# Antibody design against a phasin domain-containing protein

The target is a phasin domain-containing protein from Paracoccaceae.

Target sequence: MSFQWDDFIKRVLDGASLLAAQTVKGAVDQARKDTETFLRDTREKLERWTRALAKGDLERDEFELLIAARRSNMKMHALQAAGVTQNSLERFRSGLISLLIDSAFDVVS

Starting antibody Fv, with the heavy chain (HC) and light chain (LC) each numbered sequentially: VH: EVQLVESGGGLVQPGGSLRLSCAASGFTIRSSVISWVRQAPGKGLEWVASIVLLFGLTDYADSVKGRFTISADTSKNTAYLQMNSLRAEDTAVYYCARGKIHNPAFDLWGQGTLVTVSS VL: DIQMTQSPSSLSASVGDRVTITCRASQDINKYLAWYQQKPGKAPKLLIYSADKLQSGVPSRFSGSGSGTDFTLTISSLQPEDFATYYCQQTLTLAFTFGQGTKVEIK

Predicted structure:
């Protein structure tokens, strides 16, 4: 069971593009940029927790809670500068949390 | 042994209703993009509707908005297309198809189910 | 919705020919473009995803290229089993619209 950061990033960015096309229409590039920023800034924790998940040292529900707690770290500066509404931002954040969890489960399988 | 199996097609009068089912096996629809695509006799492929349960998102072709509803039941691992106010131009083979959220191209298709809307 | 326009609508070719089919999107779709093959009475089959990635099990004579709005499917040396209808599809948004199709016929 080996975790590949580049595969995880690719999965998240591609899923975020689909999510953004529907939730923050017209600002997909900004959504990708904000997602990249979040992934870069949170890499150490994401790698550590996903490796622990893969080893069985972290339970799935514990992993989900750790990821959900990262919501406040999703600053979304590029989306905010693009004038995206608060409701659209929150839908994007919620989708991104779900996507991070799903992408990690998919990669460690 | 991943597959999609459509059912529920048949003959229906204009203005009638029909519900199509798309049963998935070998993967979970919760983490998938599930779509309906139709093909009228001798014609090309037409995207009809999509659902992404993970995101709570749906979308519909303009030709079916307000008449068709896509839904899914994760406990049955099955997606549905409720078709109301059917018209002759809705006559087609209806396929369900799957994409992955990170790679939504349709890598899995069902066999199709025929819907005929005729007096 | 994003409109997808294929060219040509049909073509005739011989076994061994190089075949090129083009697809244009009504707006920038980056690399979010798929190609499908369909034979009569069968469901479509995925050939190419992400504009240029070959789906598992698809022969290497199929290739895709392009980004933005203009895309190309190439069959480097047409085989008898390649006579079919080909469709492009945008995969950027949930409105997964298709091109009108290109029928490849035996000359």
């Amino acid at each position: 069971m080996s975790f590949q950061w580049d595969d995880f990033i690719k999965r998240v960015l591609d899923g975020a593009s689909l999510l953004a096309a529907q939730t923050v229409k017209g600002a997909v590039d900004q959504a990708r940029k904000d997602t990249e920023t979040f992934l870069r800034d949170t890499r150490e924790k994401l790698e550590r927790w996903t490796r622990a998940l893969a080893k069985g040292d972290l339970e799935r529900d514990e992993f989900e809670l750790l990821i959900a707690a990262r919501r406040s770290n999703m600053k979304m500066h590029a989306l905010q500068a693009a004038g995206v509404t608060q409701n659209s931002l929150e839908r994007f954040r919620s989708g991104l949390i779900s996507l991070l969890i799903d992408s990690a489960f998919d990669v460690v399988s | 042994e991943v597959q999609l199996v459509e059912s529920g097609g048949g003959l229906v009068q204009p203005g009638g209703s029909l519900r199509l089912s798309c049963a998935a096996s070998g993967f979970t629809i919760r983490s998938s993009v599930i779509s309906w695509v139709r093909q009228a006799p001798g014609k090309g492929l037409e995207w009809v509707a999509s659902i992404v349960l993970l995101f709570g998102l749906t979308d519909y072709a303009d030709s079916v908005k307000g008449r068709f509803t896509i839904s899914a039941d994760t406990s049955k691992n099955t997606a549905y297309l409720q078709m109301n106010s059917l018209r002759a131009e809705d006559t087609a083979v209806y396929y369900c198809a799957r994409g992955k959220i990170h790679n939504p191209a349709f890598d899995l298709w069902g066999q199709g189910t025929l819907v005929t809307v005729s007096s | 919705d994003i409109q997808m326009t294929q060219s040509p609508s049909s073509l005739s070719a011989s076994v061994g020919d190089r075949v090129t089919i083009t697809c244009r999107a009504s707006q920038d779709i980056n690399k979010y473009l798929a190609w499908y093959q369909q034979k009569p009475g069968k469901a479509p089959k995925l050939l190419i995803y992400s504009a240029d990635k070959l789906q598992s099990g698809v022969p290497s004579r199929f290739s895709g290229s392009g980004s933005g709005t203009d895309f190309t499917l190439t069959i480097s040396s047409l085989q008898p089993e390649d006579f079919a209808t080909y469709y492009c599809q945008q995969t950027l948004t949930l409105a997964f619209t298709f091109g009108q199709g290109t029928k490849v016929e035996i000359k």

All structures and effects on binding described here are computed predictions, not laboratory measurements.

## 1. LC position 93

LC Thr93 rests against target Ala21. With serine in its place, what would you anticipate for binding?

Result: A predicted improvement, and this mutant becomes the parent sequence. Serine only grazes target Leu18, Ala21 and Gln22, while LC Phe96 gains contact with target Leu18. Removing threonine's methyl group may let the loop settle more comfortably against the helix.

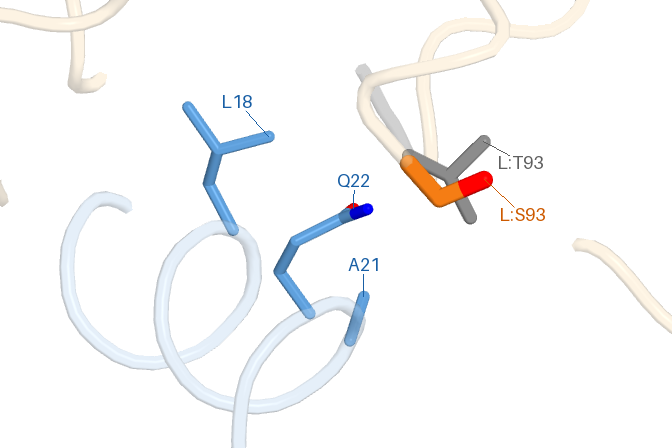
Serine (orange) in place of LC Thr93 (gray), with target Leu18, Ala21 and Gln22 in blue. Dashes in these pictures mark polar contacts in a single prediction; the text counts only contacts that most of the models share.

## 2. LC position 93

LC Ser93 lightly brushes target Leu18, Ala21 and Gln22. Does valine in its place weaken the interaction?

Result: Yes, the predicted interaction weakens, so serine stays. Valine presses on target Ala21, but LC Tyr32 loses its hydrogen bond to target Ser17, and LC Leu94 its packing against target Leu18. Valine and threonine both branch next to the backbone, a shape that may crowd this spot.

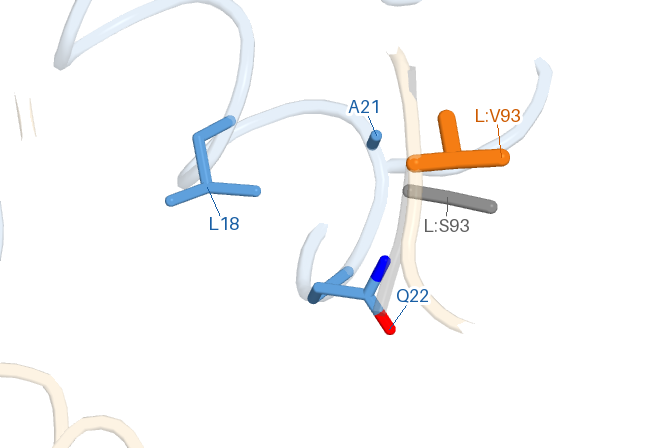
Valine in place of LC Ser93, with target Leu18, Ala21 and Gln22.

## 3. LC position 94

LC Leu94 lies against target Leu18 and Gln22, and its backbone hydrogen-bonds to that glutamine. Put plainly, does arginine in its place help or harm binding?

Result: It greatly harms predicted binding, and leucine stays. Arginine cannot be placed reliably, so its contacts are unknown. A long, charged side chain may be a poor substitute for leucine's compact hydrocarbon.

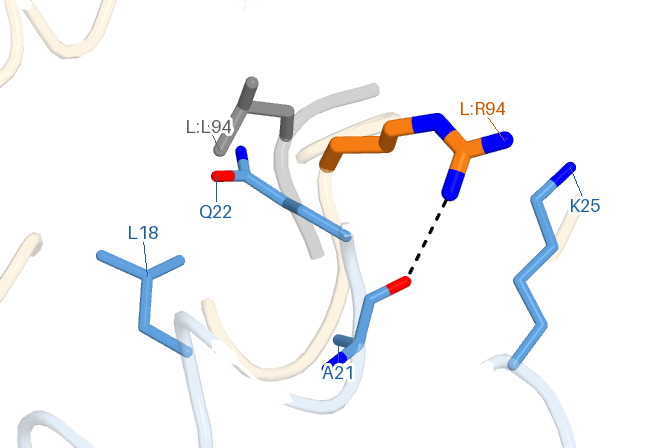
Arginine in place of LC Leu94, with target Leu18, Ala21, Gln22 and Lys25.

## 4. HC position 59

HC Asp59 hydrogen-bonds to target Gln22. If we put serine in its place, does the binder hold on any differently?

Result: Yes, its predicted hold loosens, so aspartate remains. Serine makes no consistent contact with the target. Although polar, it is probably too short to reach the glutamine's amide.

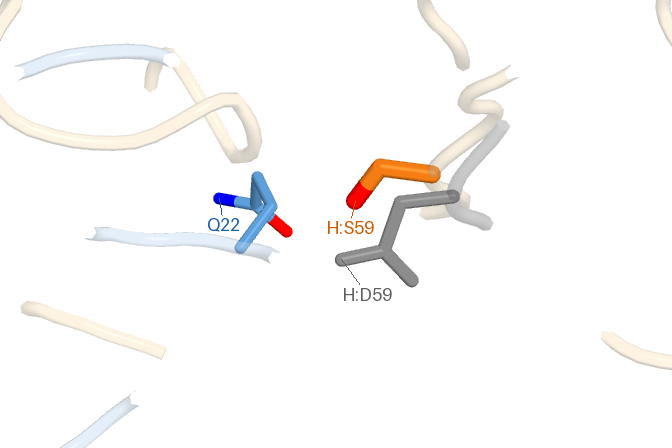
Serine in place of HC Asp59, with target Gln22.

## 5. LC position 94

LC Leu94 contacts target Leu18 and Gln22, with a backbone hydrogen bond to the latter. Would phenylalanine in its place improve on the parent sequence?

Result: No, it is a large predicted setback and is dropped. Phenylalanine still meets target Gln22, but without the backbone bond or the packing on target Leu18. LC Tyr32 also loses its bond to target Ser17. Hydrophobicity alone seems insufficient, and the broad ring may displace the loop.

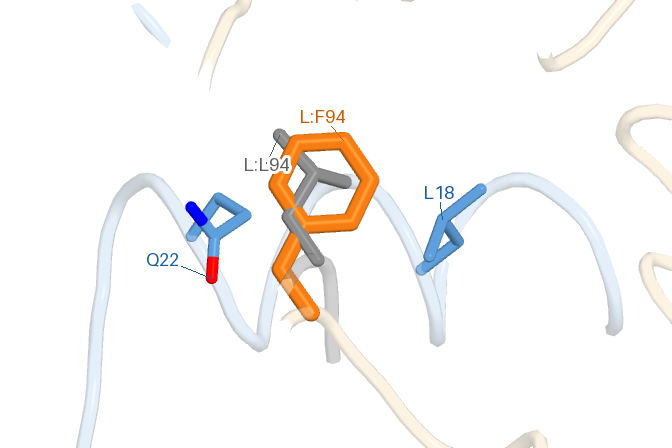
Phenylalanine in place of LC Leu94, with target Leu18 and Gln22.

## 6. HC position 54

HC Leu54 sits against target Ser98 and Asp102. How does a mutant with asparagine in its place fare compared with the parent sequence?

Result: It fares far worse in the prediction, so leucine is kept. Asparagine forms a backbone hydrogen bond to target Ser98 and also bonds to target Asp102, while HC Ser31 loses its bond to that aspartate. Polar groups must shed water to pair up, so the new bonds may not repay the lost nonpolar packing.

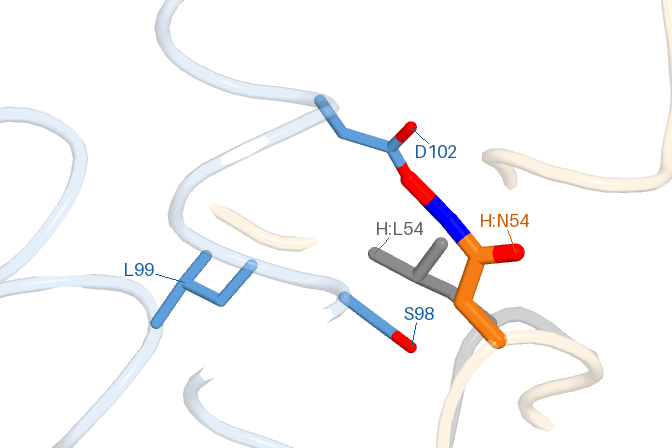
Asparagine in place of HC Leu54, with target Ser98, Leu99 and Asp102.

## 7. LC position 92

LC Leu92 only skims target Ser17, Leu18 and Ala21. What outcome would you anticipate with phenylalanine in its place?

Result: An improvement in predicted binding, and the change joins LC Ser93 in the parent sequence. The ring settles against target Ala21 and Val28, although LC Leu94 no longer packs against target Leu18. The larger side chain probably covers a nonpolar patch that leucine scarcely reaches.

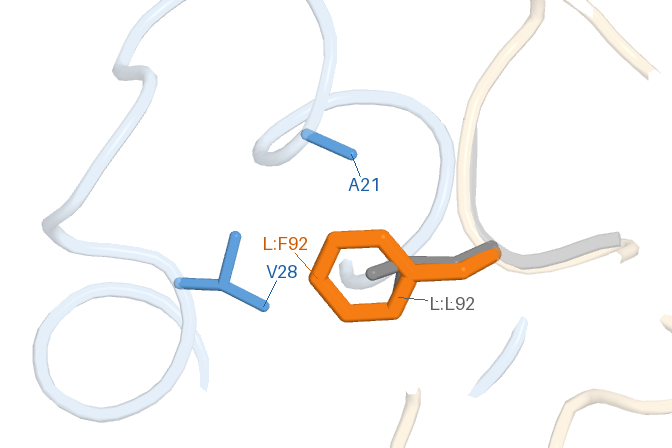
Phenylalanine in place of LC Leu92, with target Ala21 and Val28.

## 8. HC position 59

HC Asp59 still hydrogen-bonds to target Gln22. Does tyrosine in its place weaken the interaction?

Result: Yes, the modelled interaction weakens sharply, and aspartate stays. Tyrosine's placement is too uncertain to assign contacts. Since both small serine and bulky tyrosine do worse, the site seems to favor aspartate's particular reach and hydrogen-bond-accepting carboxylate.

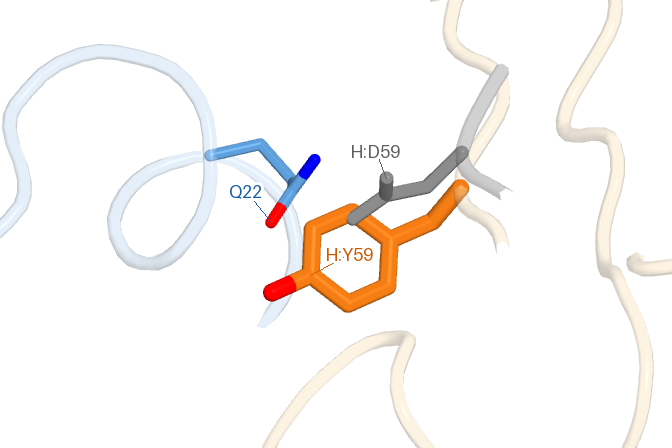
Tyrosine in place of HC Asp59, with target Gln22.

## 9. HC position 57 and LC position 32

HC Leu57 leans on target Gln22 and Thr23. LC Tyr32 hydrogen-bonds to target Asp14, Ser17 and Arg32 and lies against that serine. Do tyrosine in place of HC Leu57 and glutamate in place of LC Tyr32 together help or harm?

Result: They harm predicted binding severely, and neither is kept. HC Tyr57 retains leucine's contacts and adds packing and a hydrogen bond with target Arg91, but LC Glu32 finds no lasting partner. The bonds from HC Asp59 and the LC Leu94 backbone to target Gln22 also disappear. Losing the LC Tyr32 network is a plausible cause, but the changes are not tested separately.

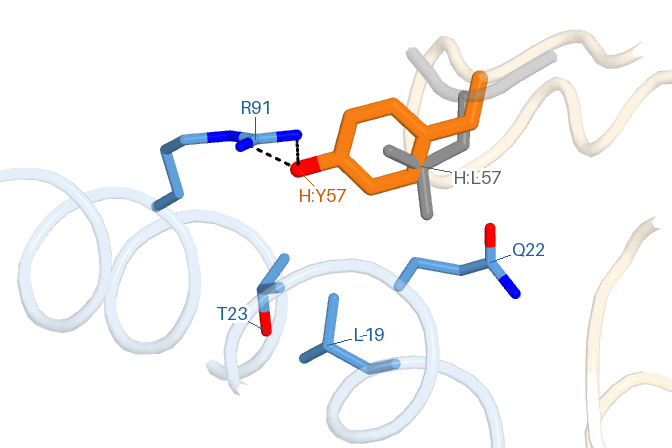
Tyrosine in place of HC Leu57, with target Leu19, Gln22, Thr23 and Arg91.

## 10. HC position 28

HC Thr28 has no consistent contact with the target. With serine in its place, does the binder hold on any differently?

Result: Not really; the predicted hold is about the same, and the parent sequence stands. Serine does not engage the target either, so the missing methyl group probably matters little.

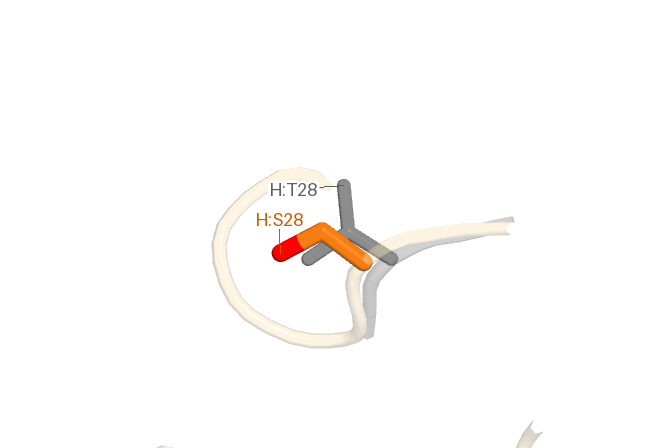
Serine in place of HC Thr28, with no target residue near enough to show.

## 11. LC position 96

LC Phe96 rests on target Leu18. Would tyrosine in its place improve on the parent sequence?

Result: No, the prediction is a major setback, and phenylalanine remains. Tyrosine only brushes target Leu18, though HC Phe55 gains contact there. HC Leu57 loses its packing on target Thr23, HC Asp59 its bond to target Gln22, and LC Tyr32 its bond to target Asp14. The added hydroxyl may fit poorly at this nonpolar contact and shift the surrounding loops.

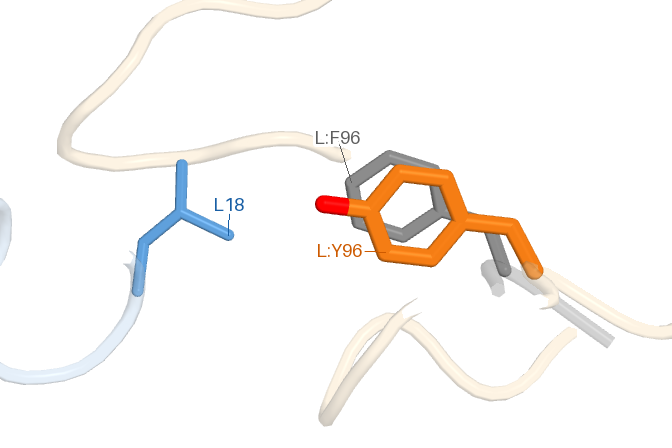
Tyrosine in place of LC Phe96, with target Leu18.

## 12. LC position 31

LC Lys31 makes only glancing contact with target Asp14. How does arginine in its place fare?

Result: About equally in the prediction, so lysine stays. Arginine forms a salt bridge with target Asp14, yet no clear gain follows. The contacts do not explain this, though water can offset much of a salt bridge's benefit.

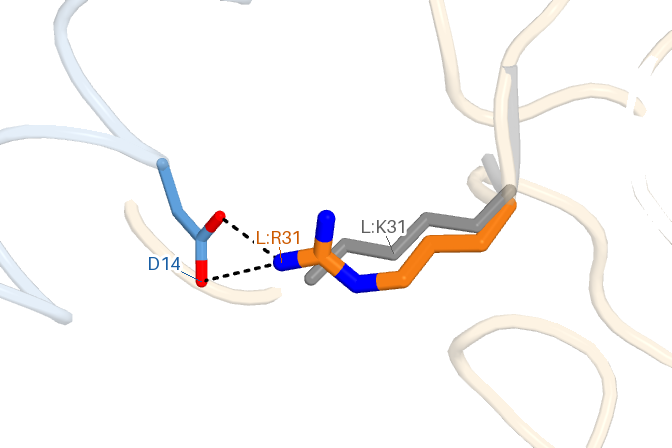
Arginine in place of LC Lys31, with target Asp14.

## 13. HC position 101

HC Ile101 lightly touches target Asp14, Gly15, Leu18 and Leu99. What would you anticipate from leucine in its place?

Result: A decline in predicted binding, so the change is set aside. Leucine grazes the same residues and also target Asp102. These faint contacts offer no clear explanation, though this loop may prefer a side chain that branches next to the backbone.

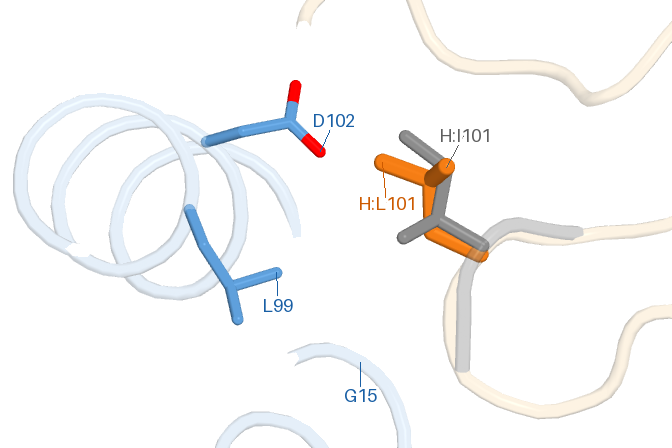
Leucine in place of HC Ile101, with target Gly15, Leu99 and Asp102.

## 14. LC position 94

LC Leu94 now lies against target Gln22 and keeps its backbone hydrogen bond to it. Does asparagine in place of this leucine weaken the interaction?

Result: Yes, the predicted interaction is much weaker, and leucine is retained. Asparagine contacts target Gln22 but lacks the backbone bond. HC Asp59 also loses its bond to that glutamine, and LC Tyr32 its bond to target Asp14. Taken with arginine and phenylalanine, this suggests that both leucine's shape and its nonpolar character matter.

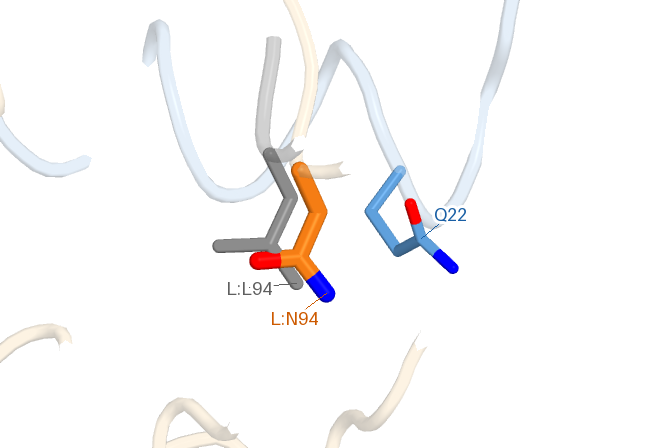
Asparagine in place of LC Leu94, with target Gln22.

## 15. HC positions 30 and 101

HC Arg30 forms a salt bridge with target Asp102, while HC Ile101 skims target Asp14, Gly15, Leu18 and Leu99. Plainly, do tyrosine in place of HC Arg30 and valine in place of HC Ile101 together help or harm?

Result: They help predicted binding, and both enter the parent sequence. Tyrosine gives up the salt bridge and has no stable target contact, while valine keeps isoleucine's light contacts. The contacts do not account for the gain, and neither change can be credited alone. Valine does preserve the branching near the backbone that leucine lacks.

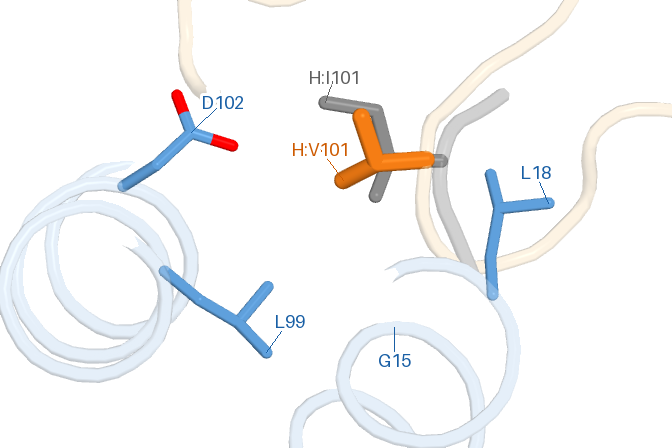
Valine in place of HC Ile101, with target Gly15, Leu18, Leu99 and Asp102.

## What the predictions favor

The best design carries LC Phe92, LC Ser93, HC Tyr30 and HC Val101. It is predicted to bind far better than the starting antibody, and its interface is modelled with confidence.

Final sequence: VH: EVQLVESGGGLVQPGGSLRLSCAASGFTIYSSVISWVRQAPGKGLEWVASIVLLFGLTDYADSVKGRFTISADTSKNTAYLQMNSLRAEDTAVYYCARGKVHNPAFDLWGQGTLVTVSS VL: DIQMTQSPSSLSASVGDRVTITCRASQDINKYLAWYQQKPGKAPKLLIYSADKLQSGVPSRFSGSGSGTDFTLTISSLQPEDFATYYCQQTFSLAFTFGQGTKVEIK

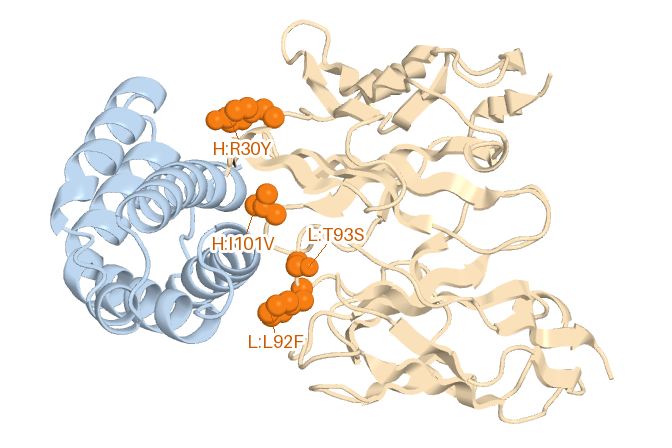
The whole final complex, with the target pale blue, the binder pale orange and side chains that differ from the start as orange spheres.

On this helical surface, the predictions favor closely fitted nonpolar side chains. LC Phe96 and HC Pro104 cover target Leu18, LC Phe92 reaches target Ala21 and Val28, and HC Leu54 lies against target Ser98 and Asp102. HC Phe55, which is never varied, covers target Leu19, Gly95 and Leu99.

Target Gln22 is a meeting point for both chains. It takes a hydrogen bond from HC Asp59, packing from HC Leu57, and both packing and a backbone bond from LC Leu94. Aspartate at HC 59 and leucine at LC 94 outperform every replacement tried. Further polar contacts link LC Tyr32 to target Asp14, Ser17 and Arg32, and HC His102 to target Arg11. LC Lys31 forms a salt bridge with target Asp14 in the final model, despite lying near the like charge of target Lys10.

The predictions favor keeping these contacts, with a small serine at LC 93, an aromatic ring at LC 92 and, tentatively, valine or isoleucine at HC 101. They disfavor branching at LC 93, an added hydroxyl at LC 96, and asparagine in place of either HC Leu54 or LC Leu94. A new hydrogen bond or salt bridge does not ensure better predicted binding, so each change is best judged by what happens across the whole interface.